# Mutating a nanobody against zebrafish Methyltransferase-like 26 B

A phenylalanine on a strand of zebrafish Methyltransferase-like 26 B is the aromatic landmark of a site that also holds leucines, prolines and glutamates. This protein is our target, and the binder is a 115-residue nanobody.

Target sequence: MLLSPAAERSQGSLLSVIMEILKDQSHRELFGLELGSGTGQHVVHFAQEMPFVTWLPSDTKEESRNSIRAYIEATKAKTVLEPVHLDASEPWDKWAGLPQNSCDIILAINLLQYTPFSTAEGVFKGSGQILKQNGLLMTYGPYAINGTITPICNEQLDETLRQMNPEWGLPDIDVLRQLAFSNGMRMERMIEMPESNKCLVFRKL

Starting nanobody: QLQLVESGGGLVQAGGSMRLSCAASRNVIPLILGWHRQAPGKQRELVAKIEIVVPSYADSVKGRFTISRDNTKNTVYLQMNSLKVEDTAVYYCAAYRPRTGQWYWGQGTQVTVSS

Computed backbone of the complex, before any changes:
């Protein structure tokens, strides 16, 4: 069972946002997909607090999937399914066998910053296919806006990420807005979050 | 109301193969699907289950049985190879809804393996 202090710090504010954007749907059984679930701390926390959502966690790394399984067992989370291998840069027909129009919500928390831009392209292309009409994609993390990165700590993070991998870094919200539009989604909300992060909420038309 | 309808089953010689199918009347995406069996005088036992794409098996059938699901057709399958007399049982299609804890069962289909 892996621990992420960053996930622990962010889980409360993320939960509040997710509950707010789903507030009028708590009477329905919803299905959610998490891309790059990491340690599993977020998904089990969300499942405990939103029992009307059944979650499919996913990650490319086996050690992450093992950590997710350990969190499921430790928390007795009944509405978190067995984690699957999923590389979001691949075409949607390789997304765990999920049919078109099958998901109510897709989450990408701290994913787009630690992956090549091809992963962002895959996230929006795949979400455009896998989401139900009116379904939601939420991305979370630090971003650039119109080529500018603020504050200085985000600029420093961007530089650090690029040193680790030249294809990593803070994605630009204006670029993501266009990518969403090209895949049948509209950016509906941009929500300021602690530690100079944002939630971006995209709706499938 | 979710309904499960099995097909397949019947008589087969030891060492043979058989494929069971189960069609669900509604969307299966939030569900864990599986097969259970009950031999005469024994309790019903899990044979195989599958969560979206991840299968798991009882030790007694590993390597011989394969579970799969087609989420677009709302169907789950059990391919049974290298059948043994001890595989003789009524096989039940099952679905489990994690949100409510509710189980759904098919009527069962008889599989008889003759020596």
């Amino acid at each position: 069972m892996l621990l992420s202090p960053a996930a622990e710090r962010s889980q409360g504010s993320l939960l509040s946002v997710i509950m707010e954007i789903l507030k009028d749907q708590s009477h329905r059984e919803l299905f959610g997909l998490e891309l790059g679930s990491g340690t599993g701390q977020h998904v089990v926390h969300f499942a405990q607090e939103m029992p009307f959502v059944t979650w499919l966690p996913s990650d490319t790394k086996e050690e992450s999937r093992n950590s997710i399984r350990a969190y499921i067992e430790a928390t007795k989370a009944k509405t978190v399914l067995e984690p699957v291998h999923l590389d979001a840069s691949e075409p949607w027909d390789k997304w765990a066998g999920l049919p078109q129009n099958s998901c109510d919500i897709i989450l990408a928390i701290n994913l787009l910053q630690y992956t090549p831009f091809s992963t962002a392209e895959g996230v929006f292309k795949g979400s455009g296919q896998i989401l139900k009409q009116n379904g939601l994609l939420m991305t979370y993390g630090p971003y650039a806006i119109n080529g500018t990165i603020t504050p200085i700590c985000n600029e420093q993070l961007d530089e650090t990420l690029r040193q680790m991998n030249p294809e990593w870094g803070l994605p630009d919200i204006d670029v993501l807005r266009q990518l969403a539009f090209s895949n049948g989604m509209r950016m509906e909300r941009m929500i300021e979050m602690p530690e100079s992060n944002k939630c971006l909420v995209f709706r499938k038309l | 109301q979710l309904q499960l309808v099995e097909s397949g089953g019947g008589l087969v010689q030891a060492g043979g193969s058989m494929r069971l199918s189960c069609a669900a009347s509604r969307n299966v995406i939030p569900l864990i699907l599986g097969w259970h069996r009950q031999a005469p005088g024994k309790q019903r036992e899990l044979v195989a289950k599958i969560e979206i794409v991840v299968p798991s098996y009882a030790d007694s059938v590993k390597g011989r049985f394969t579970i799969s699901r087609d989420n677009t057709k709302n169907t789950v399958y059990l391919q049974m190879n290298s059948l043994k007399v001890e595989d003789t049982a009524v096989y039940y299609c099952a679905a489990y809804r994690p949100r409510t804890g509710q189980w759904y069962w098919g009527q069962g289909t008889q599989v008889t393996v003759s020596s």

Every structure and binding outcome here is computed, not measured. Residues are numbered sequentially along each chain, without an antibody numbering scheme.

## Design 1: V53M

What happens when the binder's Val53, in CDR2, becomes a longer methionine? The starting nanobody has no reliable placement on the target, so there are no contacts to go on.

Result: The design ranks lower than the start. Its placement remains uncertain.

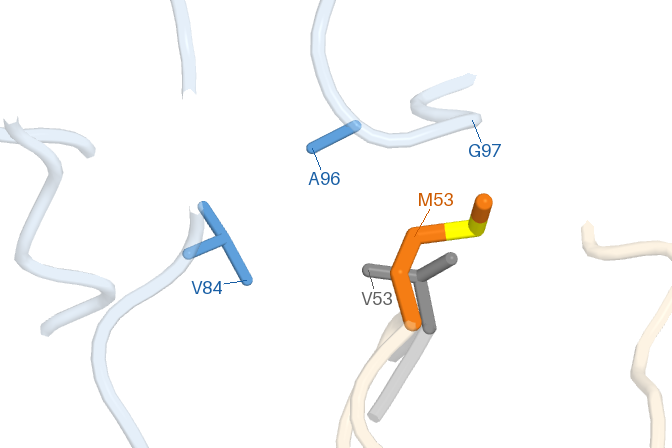
V53M near target Val84, Ala96 and Gly97, with the old side chain gray, the new one orange and target residues blue. Only one of the repeated predictions is pictured each time, with dashes for its possible hydrogen bonds; a bond that most other predictions lack is treated as absent in the text.

## Design 2: E51A

Does trimming Glu51, also in CDR2, to an uncharged alanine matter? It has no dependable contacts either.

Result: Predicted binding is weaker, and no clear pose emerges to explain why.

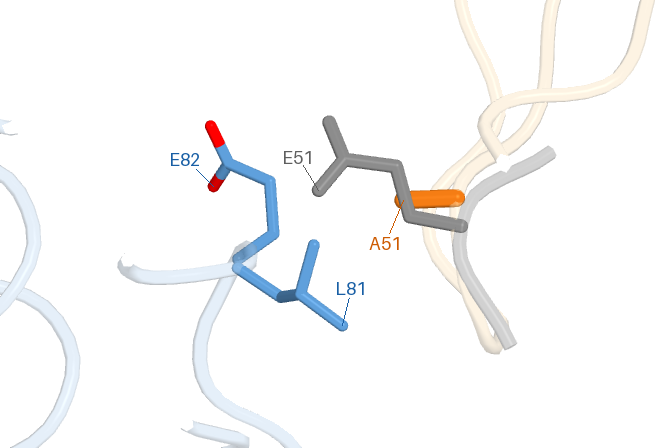
E51A beside target Leu81 and Glu82.

## Design 3: I52W

How does a bulky tryptophan fare in place of CDR2's Ile52, which has no established partners?

Result: The mutation is predicted to impair binding. The nanobody still lacks a settled position.

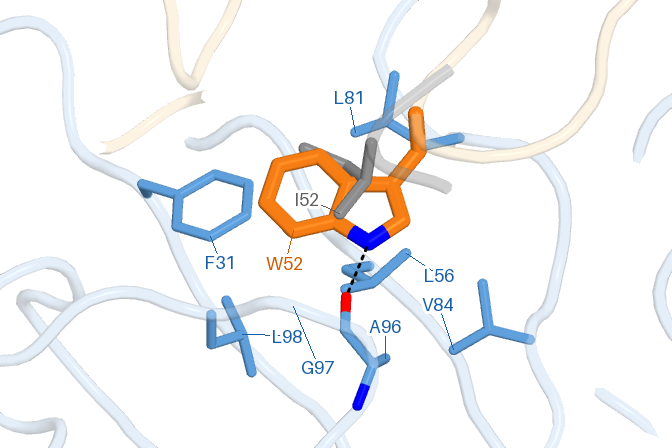
I52W with target residues including Phe31, Leu56, Leu81 and Leu98.

## Design 4: L31F

What about an aromatic ring in CDR1, replacing the binder's Leu31, whose contacts are likewise unknown?

Result: This ranks lower, again without a trustworthy pose. The start remains the best design so far.

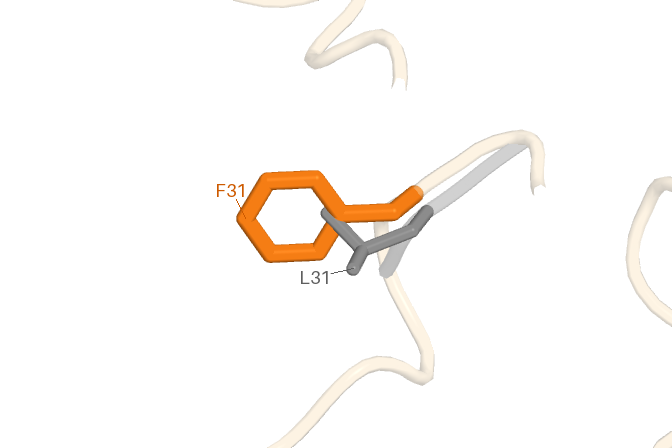
L31F, with no target residue close enough to draw.

## Design 5: R99S

What if Arg99 in CDR3, long, positive and without a defined partner, becomes a small serine?

Result: Predicted binding is stronger, and R99S is carried forward. The nanobody now adopts a credible pose, with Ser99 touching and hydrogen bonding to Glu29 in a target loop. A short hydroxyl side chain may fit where arginine is too bulky, despite its complementary charge.

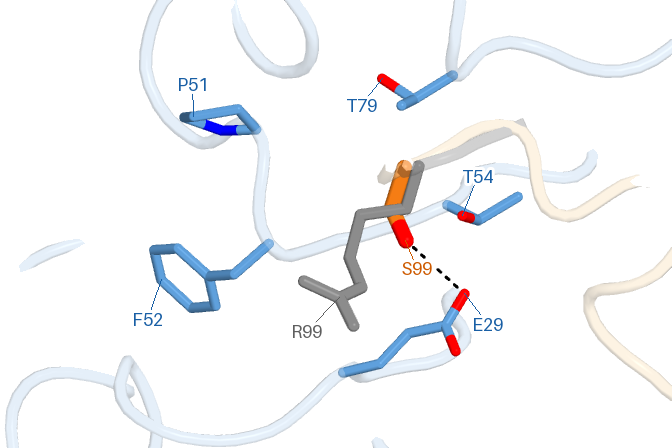
R99S with target Glu29, Pro51, Phe52, Thr54 and Thr79.

## Design 6: I52L

Are isoleucine and leucine interchangeable in CDR2? The binder's Ile52 now rests against target Leu56 and Leu81.

Result: The design ranks far lower, and the pose becomes unreliable. Both side chains are hydrophobic and equal in size, which suggests that the position of the branch matters.

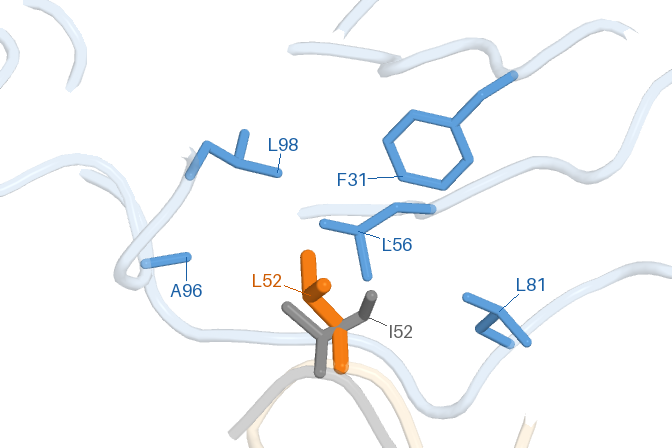
I52L among target Phe31, Leu56, Leu81, Ala96 and Leu98.

## Design 7: E51D

What does shortening the binder's Glu51 to aspartate do? The glutamate lies against target Glu82 and hydrogen bonds to its backbone.

Result: Predicted binding is much weaker, with no convincing placement. Aspartate holds its charge closer to the binder's backbone, where it may be harder to accommodate.

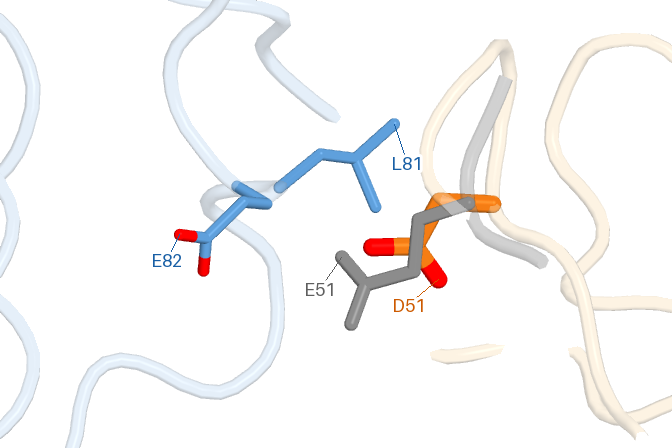
E51D next to target Leu81 and Glu82.

## Design 8: R97Y

How does tyrosine compare with Arg97 in CDR3? The arginine leans on target Glu29 and forms a salt bridge with it.

Result: The swap is predicted to diminish binding sharply. The pose is no longer dependable, plausibly because a neutral ring cannot replace the charge pairing.

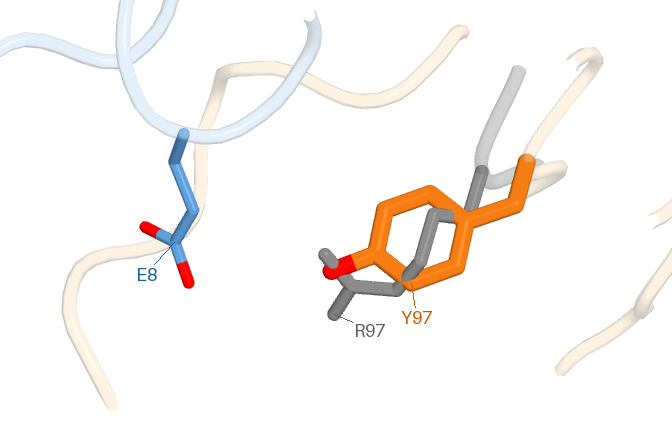
R97Y near target Glu8, with the old binder laid onto the new pose.

## Design 9: V53M

What does methionine do at binder position 53 with Ser99 in place? Here Val53 contacts target Val84 and Ala96.

Result: This time it ranks higher, and V53M joins R99S. Met53 keeps target Ala96 and trades Val84 for Gly97, perhaps because its flexible chain can follow that loop. The contrast with Design 1 shows that a mutation's effect can depend on the rest of the binder.

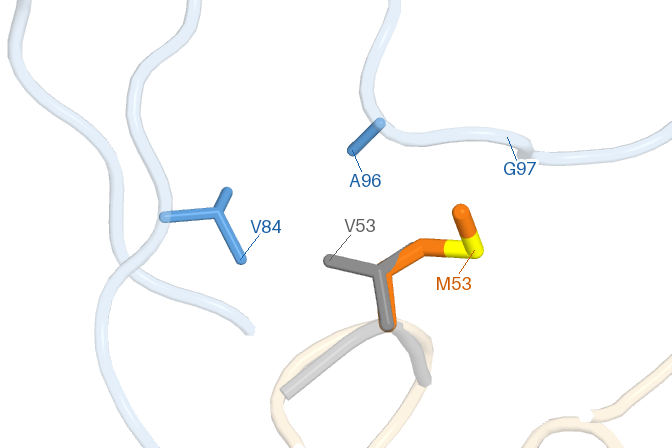
V53M alongside target Val84, Ala96 and Gly97.

## Design 10: E51A

How does alanine at binder position 51 behave in this background? Glu51 hydrogen bonds to the backbone of target Glu82, but also brings their negative charges close.

Result: Predicted binding is about the same, so Glu51 stays. Ala51 makes no consistent contact. Binder Ile52 gains target Ala96 and Leu98 but loses Leu81, and binder Ser99 stops packing against target Glu29. Relief from repulsion may offset the lost hydrogen bond.

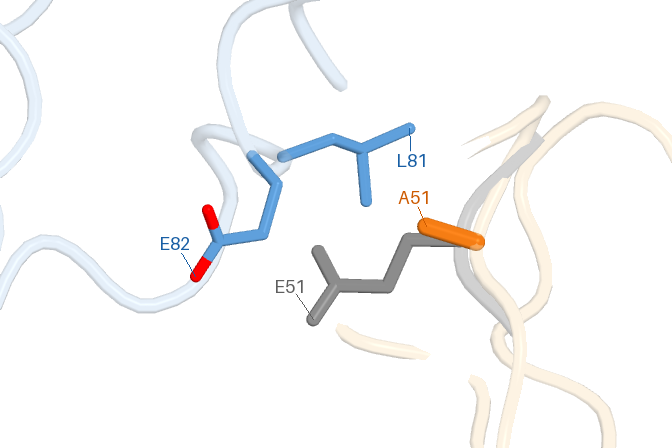
E51A with target Leu81 and Glu82.

## Design 11: P30V

What if Pro30 in CDR1, which touches target Glu29, becomes a similarly sized valine?

Result: The design ranks far lower and cannot be placed reliably. Proline's ring restricts the backbone, and valine, branched close to the main chain, may favor a different loop shape.

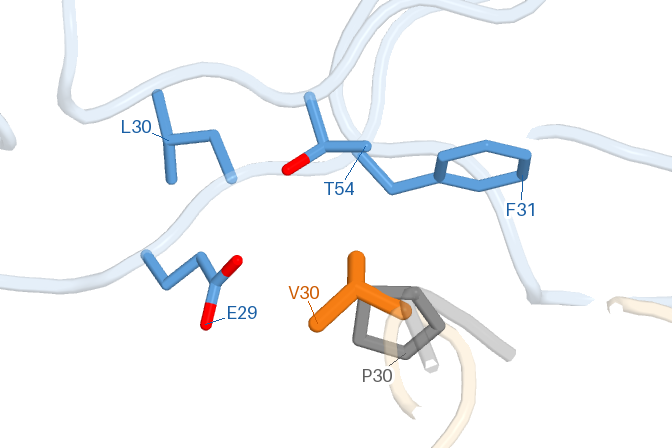
P30V near target Glu29, Leu30, Phe31 and Thr54.

## Design 12: P30D

And what if the same proline, next to target Glu29, becomes aspartate?

Result: This is predicted to impair binding severely. No clear pose remains, though repulsion from target Glu29 is a reasonable guess at the cause.

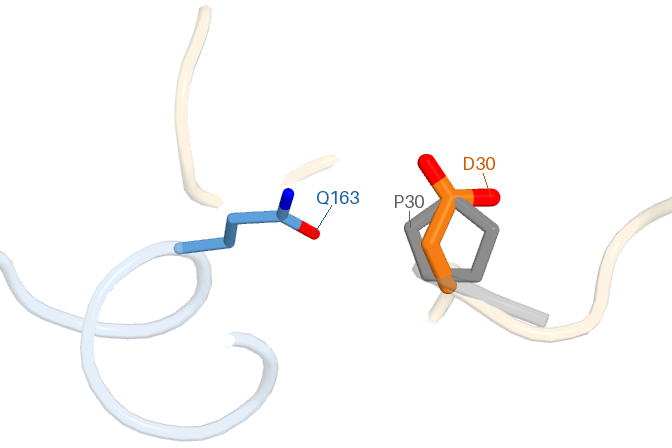
P30D near target Gln163, with the old binder overlaid on the new pose.

## Design 13: E51Q

What happens if the binder's Glu51 keeps its shape but loses its charge? It currently sits against target Glu82, bonded to the backbone.

Result: The ranking barely moves, and the mutation is not kept. Gln51 preserves the hydrogen bond and touches target Leu81 and Glu82. Binder Ile52 exchanges target Leu56 for Leu98, while binder Ile32 and Val54 lose target Leu81 and Glu82, respectively. Gains and losses may cancel.

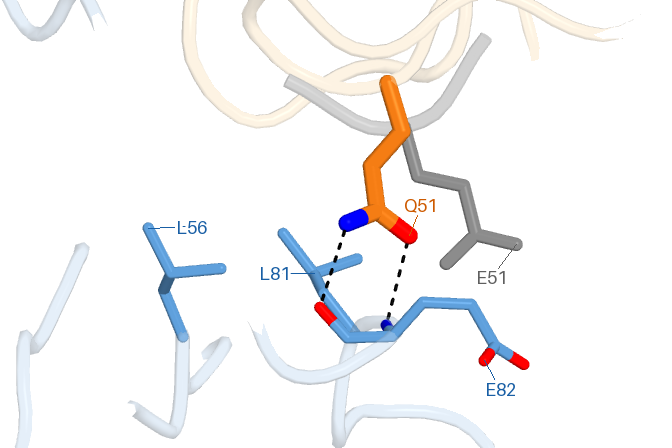
E51Q beside target Leu56, Leu81 and Glu82.

## Design 14: M53N

How does a smaller, polar asparagine compare with the binder's Met53, which lies along target Ala96 and Gly97?

Result: M53N is predicted to boost binding and is carried forward. Asn53 retains target Ala96, and its neighbor Ile52 gains target Leu98. The benefit may be indirect, with asparagine letting the isoleucine settle further into its hydrophobic patch.

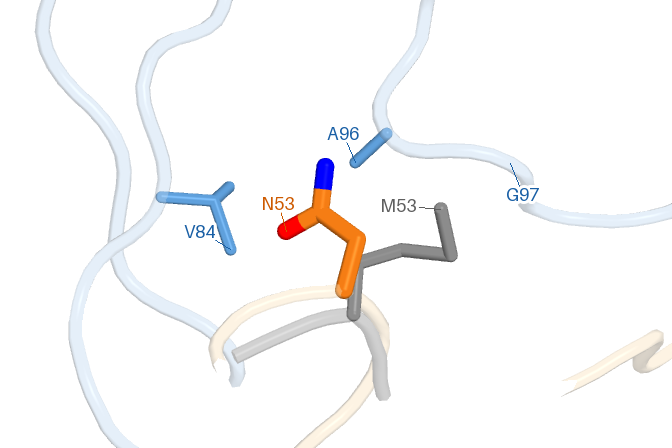
M53N with target Val84, Ala96 and Gly97.

## Design 15: P30M

What does an unbranched methionine do in place of the binder's Pro30? In the best design so far, the proline contacts target Glu29, Phe31 and Thr54.

Result: Predicted binding is essentially unchanged, and Pro30 remains. Met30 reaches the same partners. Binder Ile29 gains target Leu98, while binder Ile32, Thr72 and Pro98 lose target Leu81, Pro99 and Thr54, respectively. Proline's ring seems dispensable if the replacement is nonpolar and flexible enough to fit.

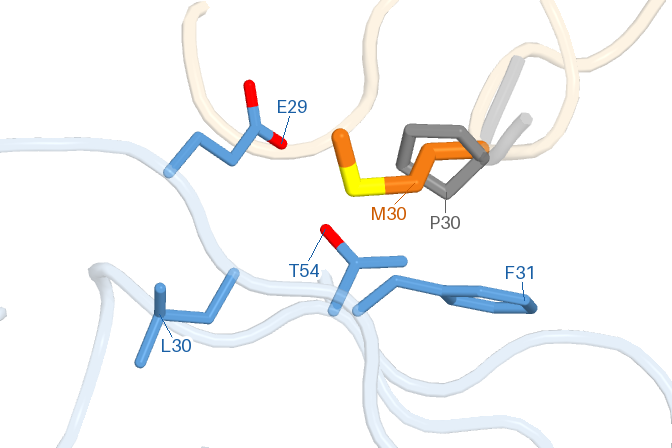
P30M among target Glu29, Leu30, Phe31 and Thr54.

## Design 16: E51R

What does reversing the charge of the binder's Glu51 do? It still hydrogen bonds to the backbone of target Glu82, close to that residue's negative charge.

Result: The design ranks much lower and loses its defined pose. Since alanine and glutamine are tolerated in the docked designs, arginine's bulk may outweigh any attraction.

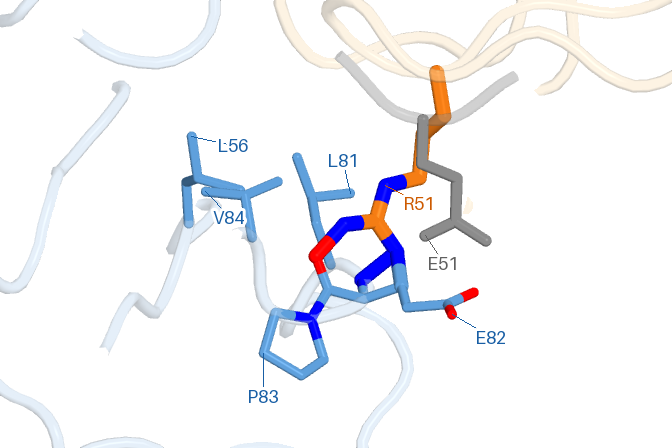
E51R with target Leu56, Leu81, Glu82, Pro83 and Val84.

## Design 17: R97K

Is lysine equivalent to the binder's Arg97, the salt bridge partner of target Glu29?

Result: Predicted binding is slightly weaker. Lys97 keeps the packing and the salt bridge. Target Glu29 gains a contact with binder Thr100, but loses its contact with binder Pro30 and its hydrogen bond to Ser99. Binder Thr72 also parts from target Pro99. Charge appears to do most of the work, with arginine's shape better supporting the surrounding contacts.

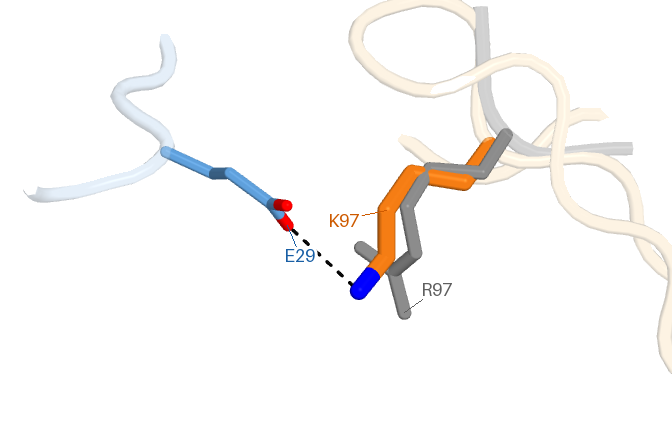
R97K beside target Glu29.

## Design 18: I52M

How does a flexible methionine fare in place of the binder's Ile52, now nestled against target Leu56, Leu81, Ala96 and Leu98?

Result: It is predicted to diminish binding greatly, leaving no reliable pose. As with leucine and tryptophan, being hydrophobic does not seem to be enough.

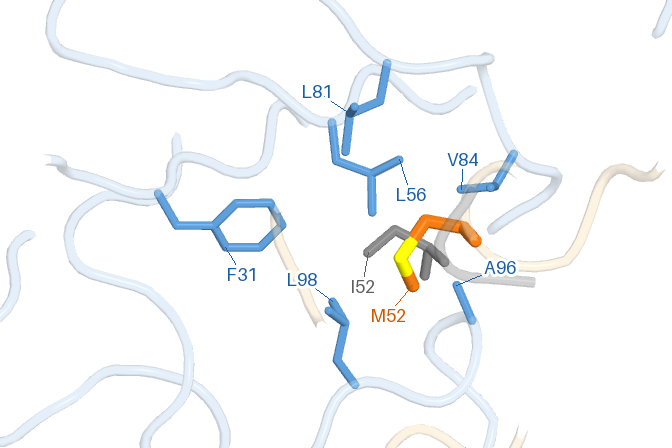
I52M among target Phe31, Leu56, Leu81, Val84, Ala96 and Leu98.

## The final design: V53N/R99S

The best design overall is Design 14, which carries V53N/R99S. It ranks far higher than the start, and its interface is predicted with moderate confidence.

Final sequence: QLQLVESGGGLVQAGGSMRLSCAASRNVIPLILGWHRQAPGKQRELVAKIEINVPSYADSVKGRFTISRDNTKNTVYLQMNSLKVEDTAVYYCAAYRPSTGQWYWGQGTQVTVSS

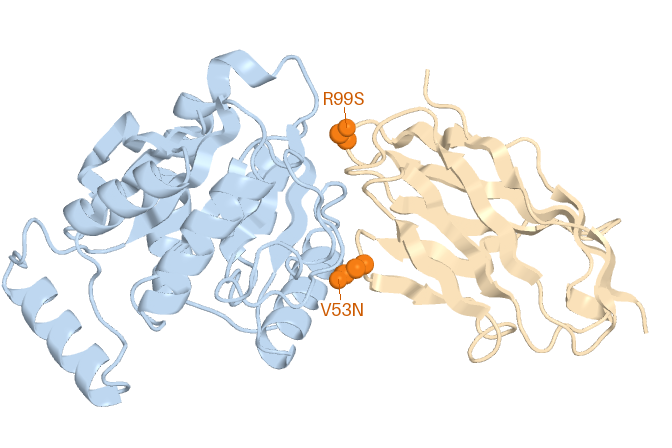
The final complex, with the target pale blue, the binder pale orange and the V53N/R99S side chains as orange spheres.

## What this target wants from a binder

The predictions favor a CDR3 built around target Glu29, with a small hydrogen bonding serine at binder position 99 and a positive charge at 97, preferably arginine. In CDR2 they favor isoleucine at 52, against target Leu56, Leu81, Ala96 and Leu98, with asparagine beside it at 53. In CDR1, proline or methionine at 30 covers target Phe31 and Thr54.

Binder position 51 is more forgiving, accepting glutamate, glutamine or alanine once the pose is established, but not aspartate or arginine. The predictions also argue against valine or aspartate at binder position 30, tyrosine at 97, and every replacement tried for Ile52, even one as similar as leucine.